User: My target is a DUF192 domain-containing protein from unclassified Actinomycetota, possibly just one domain of it: MPEVLAAFPRADILVSGETWTVVIADTPALRSQGLMGVSDLGDLDGMLFVFEADTTVGFWMKDTLIPLDVALFGAEGTLVDLLAMVPCADDPCPTYHPSGRYRYALESAPGAFEGLEPLELVVP

My starting nanobody is: QVQLQESGGGLVQPGGSLRLSCAASGSTLSDYFVGWYRQAPGKQREPVAISFSEDVSYYAEPVKGRFTISRDNAQNKVYLQMNSLKPEDTAVYYCWLRHYETIPESWGQGTQVTVSS

Co-folded model of the target and the binder:
Amino acid sequence: MPEVLAAFPRADILVSGETWTVVIADTPALRSQGLMGVSDLGDLDGMLFVFEADTTVGFWMKDTLIPLDVALFGAEGTLVDLLAMVPCADDPCPTYHPSGRYRYALESAPGAFEGLEPLELVVP
Amino acid sequence: QVQLQESGGGLVQPGGSLRLSCAASGSTLSDYFVGWYRQAPGKQREPVAISFSEDVSYYAEPVKGRFTISRDNAQNKVYLQMNSLKPEDTAVYYCWLRHYETIPESWGQGTQVTVSS
Repeated sequence: MPEVLAAFPRADILVSGETWTVVIADTPALRSQGLMGVSDLGDLDGMLFVFEADTTVGFWMKDTLIPLDVALFGAEGTLVDLLAMVPCADDPCPTYHPSGRYRYALESAPGAFEGLEPLELVVP
Repeated sequence: QVQLQESGGGLVQPGGSLRLSCAASGSTLSDYFVGWYRQAPGKQREPVAISFSEDVSYYAEPVKGRFTISRDNAQNKVYLQMNSLKPEDTAVYYCWLRHYETIPESWGQGTQVTVSS
């Protein structure tokens, strides 16, 4: 696990019935930090962003070193949107905007969600 | 709005050390990511070190083991200890803050560091 993620809780979640080991970003500080400075996820499948209420907050890739796919889920774990994000090459960094309200965002390696139909999230 | 002022830059020989200081006013640092970025002539501004908390910091690969970021939340100051300086470290160094809950960032005016024999 990357050193910069030492403060993040680890958890297992279900993604389309499969167990993923992730870190949890469930506070403003952890969500704002995200995967900044991470060059390799190591043994993690991704980062799960957890919000206290449905949100439309966007994502940016400032100081994020690797490309990421993010799947956005409603409170019941149904897919809302799927975005492909690339490291920010030039200031200012663009913001990636969700197509609807979501409760959970799951960031992972590009292509990690391919073949998962239906793409669904269960947080135990 | 937080205002930032850097100091401690200057001319130093390769292998030398400098300590940069950043004074923040307008708020406390305890709710902020704090960091140092640098910009060399003809290059884009790049992160050097970011303190996410008192216990967790990011360092860019070229500076790992040579630079140390620290913060003094009581005095609202951020520091960058730069050891074993190389000519490649020559740049304007900027202090940076970002509140955990907002996107807007604050930048200092920059302090020049020149490493030359």

Where does it sit?

Expert: All structures and outcomes here are computed predictions, not measurements. Numbering runs sequentially along each chain, without an antibody scheme.

The binder's CDR loops cover the target's helical stretch from P28 to Q33 and its loop residues V4, M36, G37, W60 and K62. The binder's framework also reaches target K62, D63 and D90. Each design is compared with the reference, meaning the best so far.

User: Is predicted binding worse or better with V56T?

Expert: Worse. Binder V56, in CDR2, rests against target V4. Threonine swaps a methyl for a hydroxyl, which may weaken that nonpolar contact in this setting, but no reliable pose emerges to check.

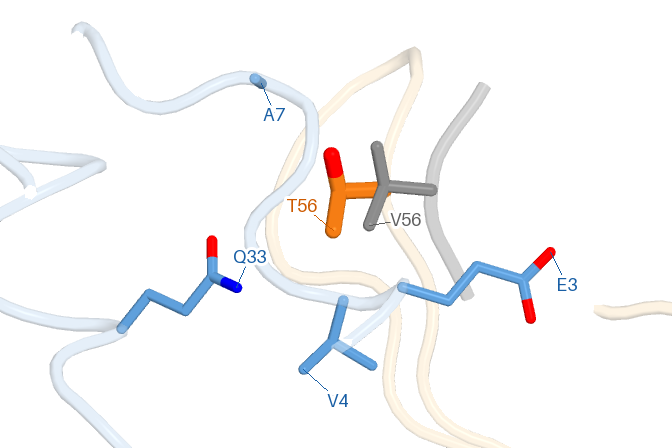
V56T near target V4, A7 and Q33, with the old side chain gray, the new one orange and target residues blue. In every panel, a dashed line is a polar contact in that particular model; the discussion ignores those that don't recur across predictions.

User: Is F52W tolerated without loss of affinity?

Expert: No, a loss is predicted. Binder F52, in CDR2, lies against target Q33 and M36. The larger indole may not fit there, though the variant's placement is uncertain.

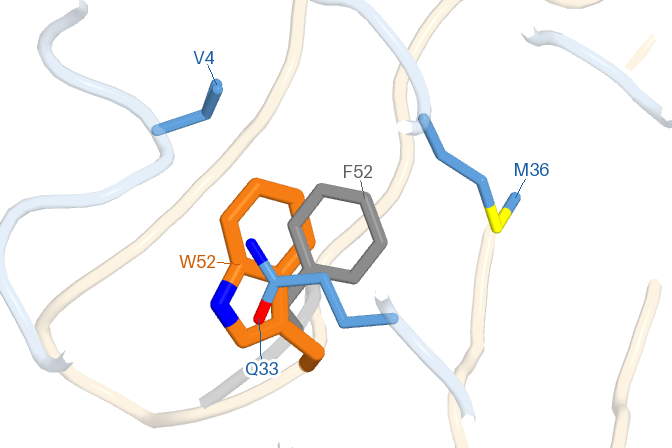
F52W overlaid on the earlier pose, beside target V4, Q33 and M36.

User: Explain whether E101W with I103V gains or loses affinity.

Expert: It loses predicted affinity. In the binder's CDR3, E101 touches target P28, while I103 has no steady partner. The variant has no dependable pose, and neither edit can be blamed separately.

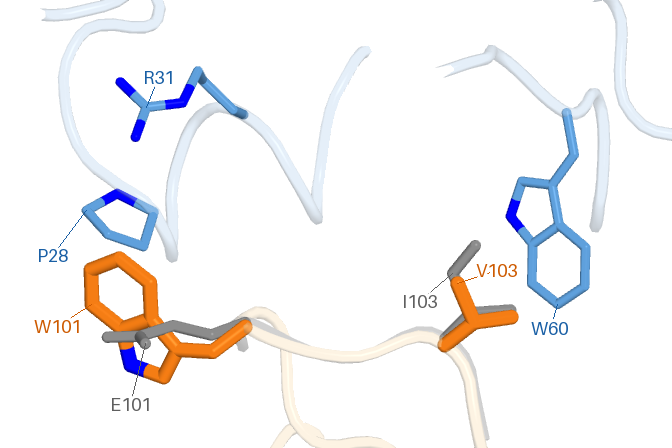
E101W and I103V overlaid on the earlier pose, near target P28, R31 and W60.

User: Describe the predicted binding consequence of Y58A.

Expert: Decline. Binder Y58, in CDR2, covers target V4 and G37. Alanine is probably too short to do the same, although the model cannot place this design with confidence.

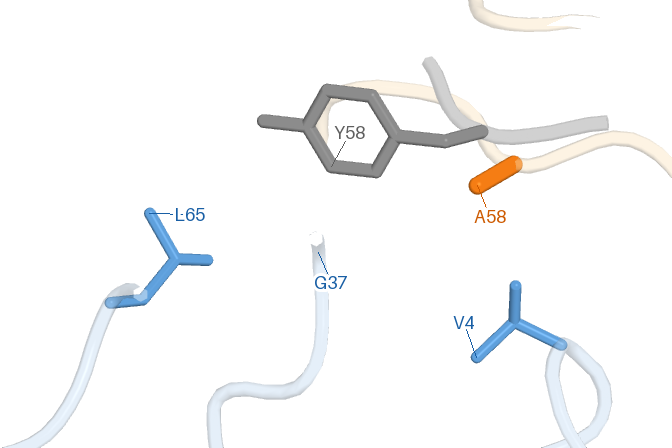
Y58A with target V4, G37 and L65.

User: True or false: relative to the reference, V56F would favor binding.

Expert: False; it is predicted to disfavor binding. A phenyl ring may crowd the spot where the binder's valine meets target V4, but the new contacts are unresolved.

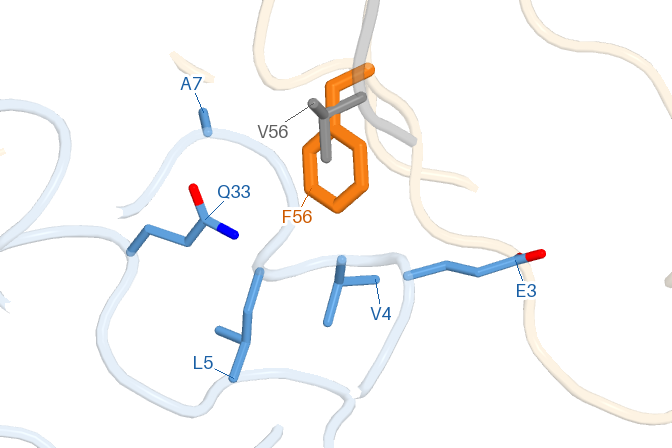
V56F overlaid on the earlier pose, near target V4, A7 and Q33.

User: Thinking about Y58L for the binder. Worth it?

Expert: Not for binding; little change is expected. Leucine keeps the contact with target G37 and gives up the one with V4. A medium-sized nonpolar side chain apparently suffices. The starting design remains the reference.

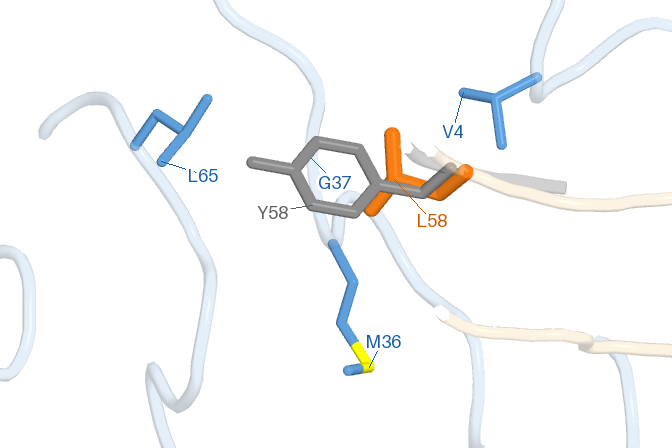
Y58L with target V4, M36 and G37.

User: Is binding worse or better with S57M and Y100E together?

Expert: Worse, by prediction. Binder S57, in CDR2, only grazes target V4, while Y100, in CDR3, leans on target P28 and A29. A charge may suit that nonpolar patch poorly, but the pose is uncertain and either edit could be responsible.

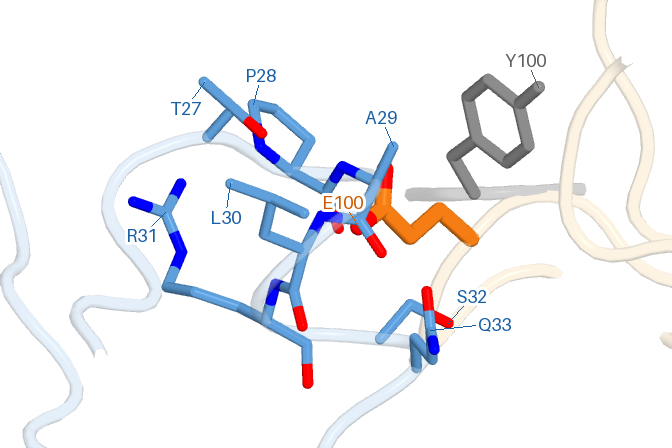
Y100E overlaid on the earlier pose, near target P28, A29 and S32.

User: Is F52I with Y100I tolerated without loss of affinity?

Expert: No, computed affinity falls. The binder loses two rings, one against target Q33 and M36, the other against P28 and A29. Isoleucine may fill either space less well; there is no trustworthy pose to show which.

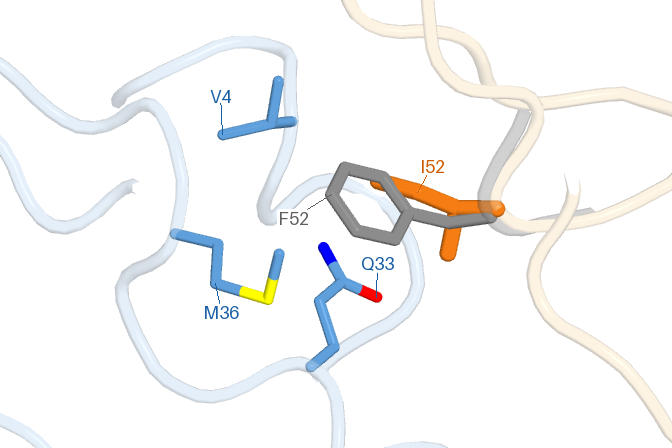
F52I overlaid on the earlier pose, beside target V4, Q33 and M36.

User: Does F33N with Y58L gain or lose affinity compared with the reference?

Expert: It gains predicted affinity and becomes the reference. Binder F33, in CDR1, lies across target A29, S32 and Q33; asparagine instead hydrogen-bonds to S32. Binder L58 again touches only target G37. Elsewhere in the binder, Y100 now meets target S32, R98 loses its hydrogen bond to that serine, and V56 eases off target V4.

Since Y58L alone changes little, F33N probably drives the gain, possibly with help from the leucine. A compact polar group seems to suit the serine's hydroxyl.

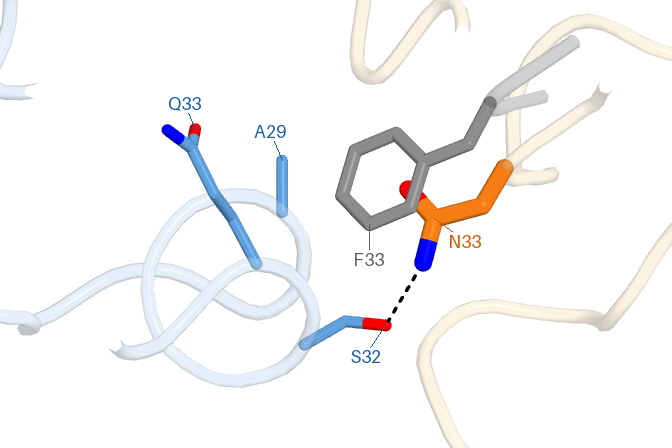
F33N with target A29, S32 and Q33.

User: What is the predicted consequence of V56T on this reference?

Expert: Improvement. Valine and threonine both merely brush target V4, A7 and Q33, so their own contacts do not explain it, though binder L58 now reaches target V4. The same edit hurts the starting design; perhaps a hydroxyl is acceptable once position 56 no longer presses on that valine. T56 is carried forward.

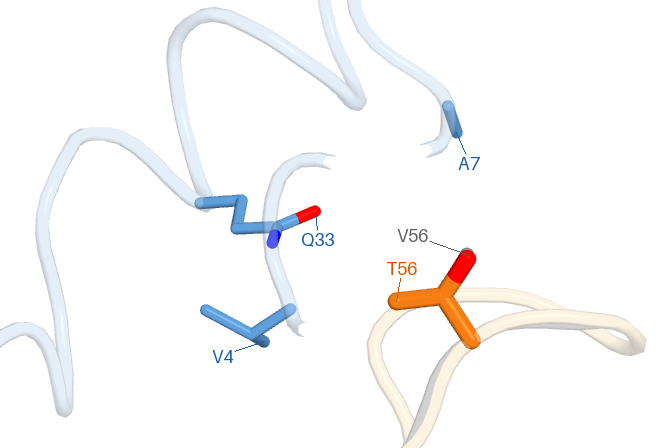
V56T with target V4, A7 and Q33.

User: True or false: N33H, E54V and Y100V together would favor binding.

Expert: True, as modelled. Binder H33 keeps the hydrogen bond to target S32 and adds packing against A29 and S32. In CDR2, V54 finds target A7, where glutamate has no lasting contact. Binder V100 still covers target P28 and A29, and trades packing on S32 for a backbone hydrogen bond to it. Binder F52 also gains target V4.

Small nonpolar side chains plausibly match these small nonpolar partners, but no edit earns the credit alone. All three enter the reference.

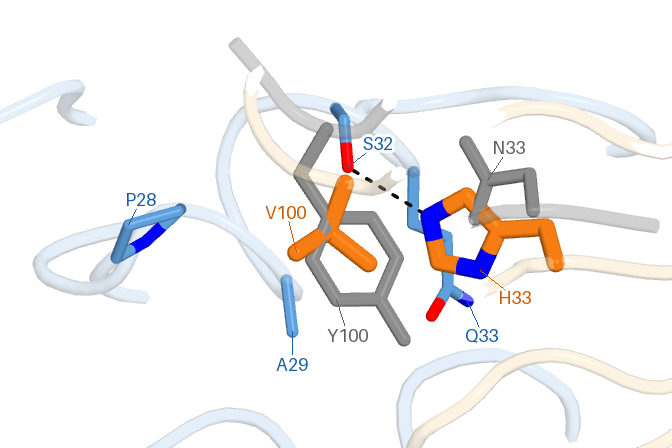
Y100V and N33H with target P28, A29, S32 and Q33.

User: Thinking about F52H plus V100L. Worth it?

Expert: Probably not; binding is predicted to fall sharply. Binder F52 now contacts target V4, Q33 and M36, and V100 sits on target P28 and A29. Histidine may be too polar for the first patch, or leucine the wrong shape for the second. With no reliable pose, both remain guesses.

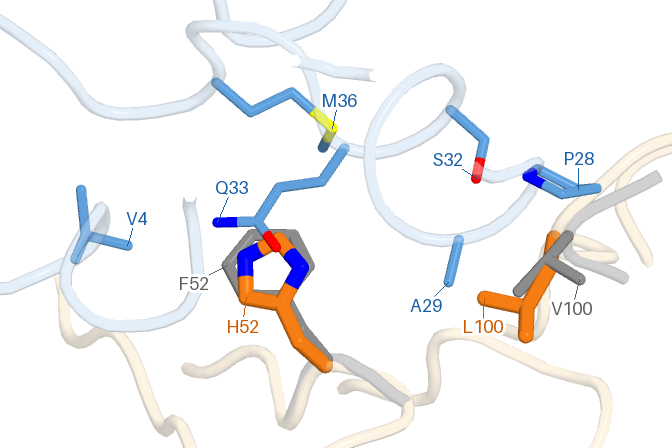
F52H and V100L overlaid on the earlier pose, near target V4, P28, A29, Q33 and M36.

User: Is binding worse or better with V54T, L58W and I103Y?

Expert: Far worse, the prediction says. Binder T54 leaves target A7 for A29 and L30, and hydrogen-bonds to Q33. Binder W58 keeps target V4 and G37, adding a hydrogen bond to the G37 backbone. Binder Y103 has no steady partner, where isoleucine skims target W60.

Binder H33 gains contacts with target Q33, but Y37 and W96 both lose target K62, and V100 loses its backbone bond to target S32. The new bonds may come at the price of shifting the binder off K62, though no single edit is isolated.

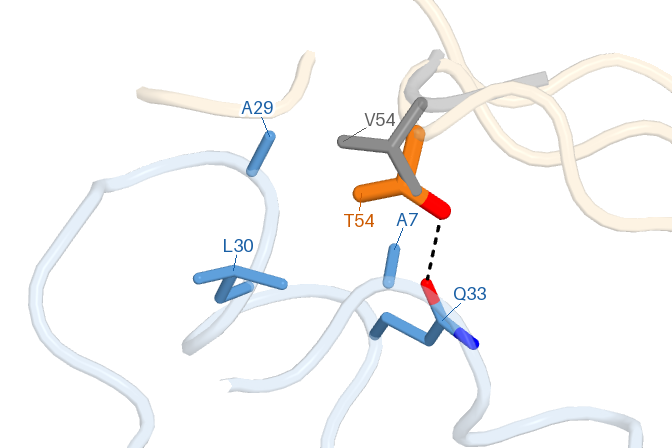
V54T with target A7, A29, L30 and Q33.

User: Is R98L tolerated without loss of affinity?

Expert: Yes, and predicted affinity even improves, so L98 joins the reference. Both side chains at this CDR3 position lie against target W60. Leucine probably suits the indole by covering it without burying a charge, and the arginine's bond to target S32 is already gone. Binder H33 also gains a hydrogen bond to the target's A29 backbone, and binder E105 now touches W60.

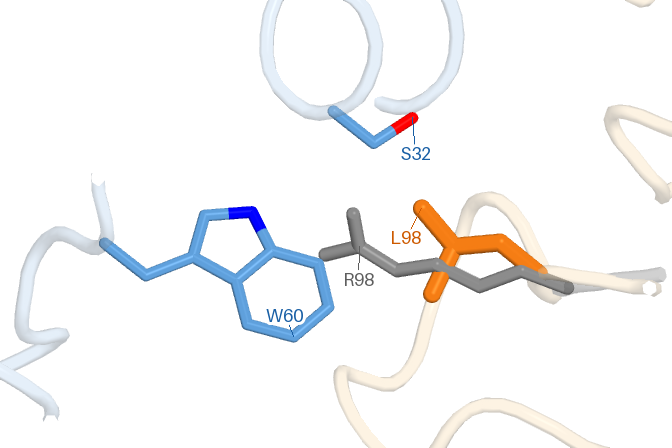
R98L with target S32 and W60.

User: Explain whether combining F52N, L98I and V100L gains or loses affinity.

Expert: It loses a great deal of predicted affinity. The edits alter three nonpolar binder residues: F52 against target V4, Q33 and M36, L98 against W60, and V100 against P28 and A29. Losing the phenyl ring is a plausible cause, but the pose is unsettled and the other edits may contribute.

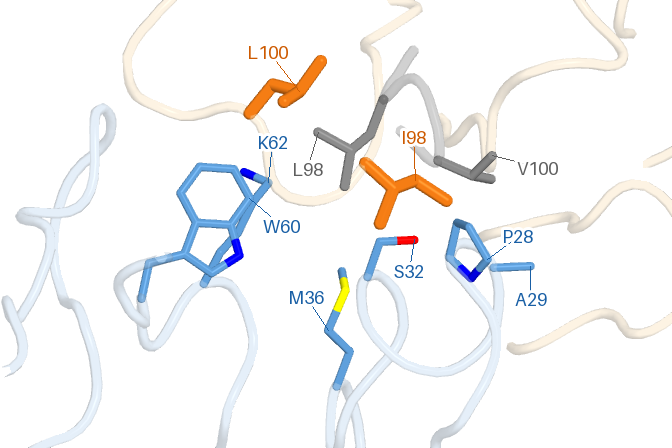
V100L and L98I overlaid on the earlier pose, near target P28, A29 and W60.

User: Describe the predicted binding consequence of I103F.

Expert: Negligible. Binder I103 has no consistent contact, while phenylalanine reaches target S32. A ring against a small polar residue may simply add little. The reference keeps I103.

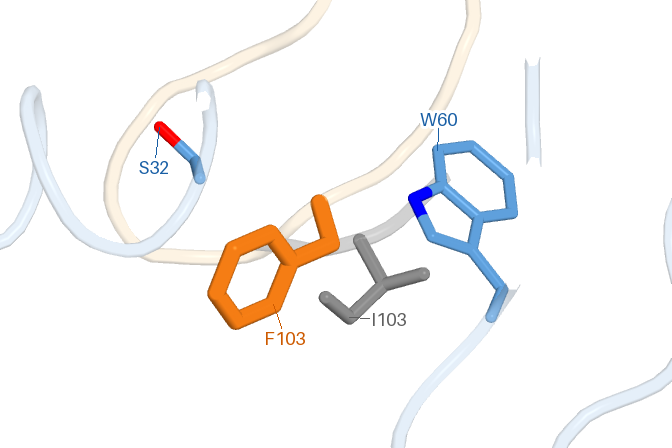
I103F with target S32 and W60.

User: Which design comes out best, and what does this target want?

Expert: The best carries F33H, E54V, V56T, Y58L, R98L and Y100V. It is predicted to bind far better than the start, with a confidently modelled interface.

Its sequence is: QVQLQESGGGLVQPGGSLRLSCAASGSTLSDYHVGWYRQAPGKQREPVAISFSVDTSLYAEPVKGRFTISRDNAQNKVYLQMNSLKPEDTAVYYCWLLHVETIPESWGQGTQVTVSS

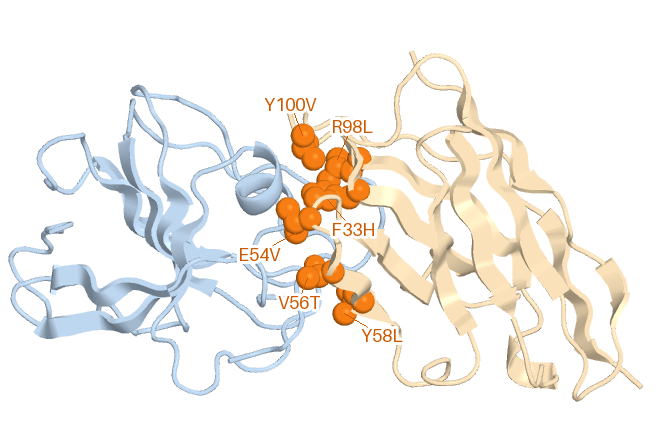
The final complex, target pale blue and binder pale orange, with side chains that differ from the start as orange spheres.

Along the target's helix, the predictions favor a compact hydrogen-bonding residue at binder position 33, facing S32, and valine at binder 100, over P28 and A29. They favor nonpolar binder residues nearby: F52 against target V4, Q33 and M36, V54 against A7, L58 against V4 and G37, and L98 against W60. The support for V54 and V100 comes only from combined edits, and T56 helps only after other positions change.

The best design also retains contacts from binder residues that are never edited: Y37 hydrogen-bonds to target D63 and Q44 to target D90, while Y37 and W96 lie against target K62 and E105 forms a salt bridge with it.

The predictions argue against replacing binder F52, putting a bulky ring at 56 or trimming 58 to alanine. More tentatively, they disfavor a negative charge at 100, and extra hydrogen bonds gained at the expense of the packing around target K62.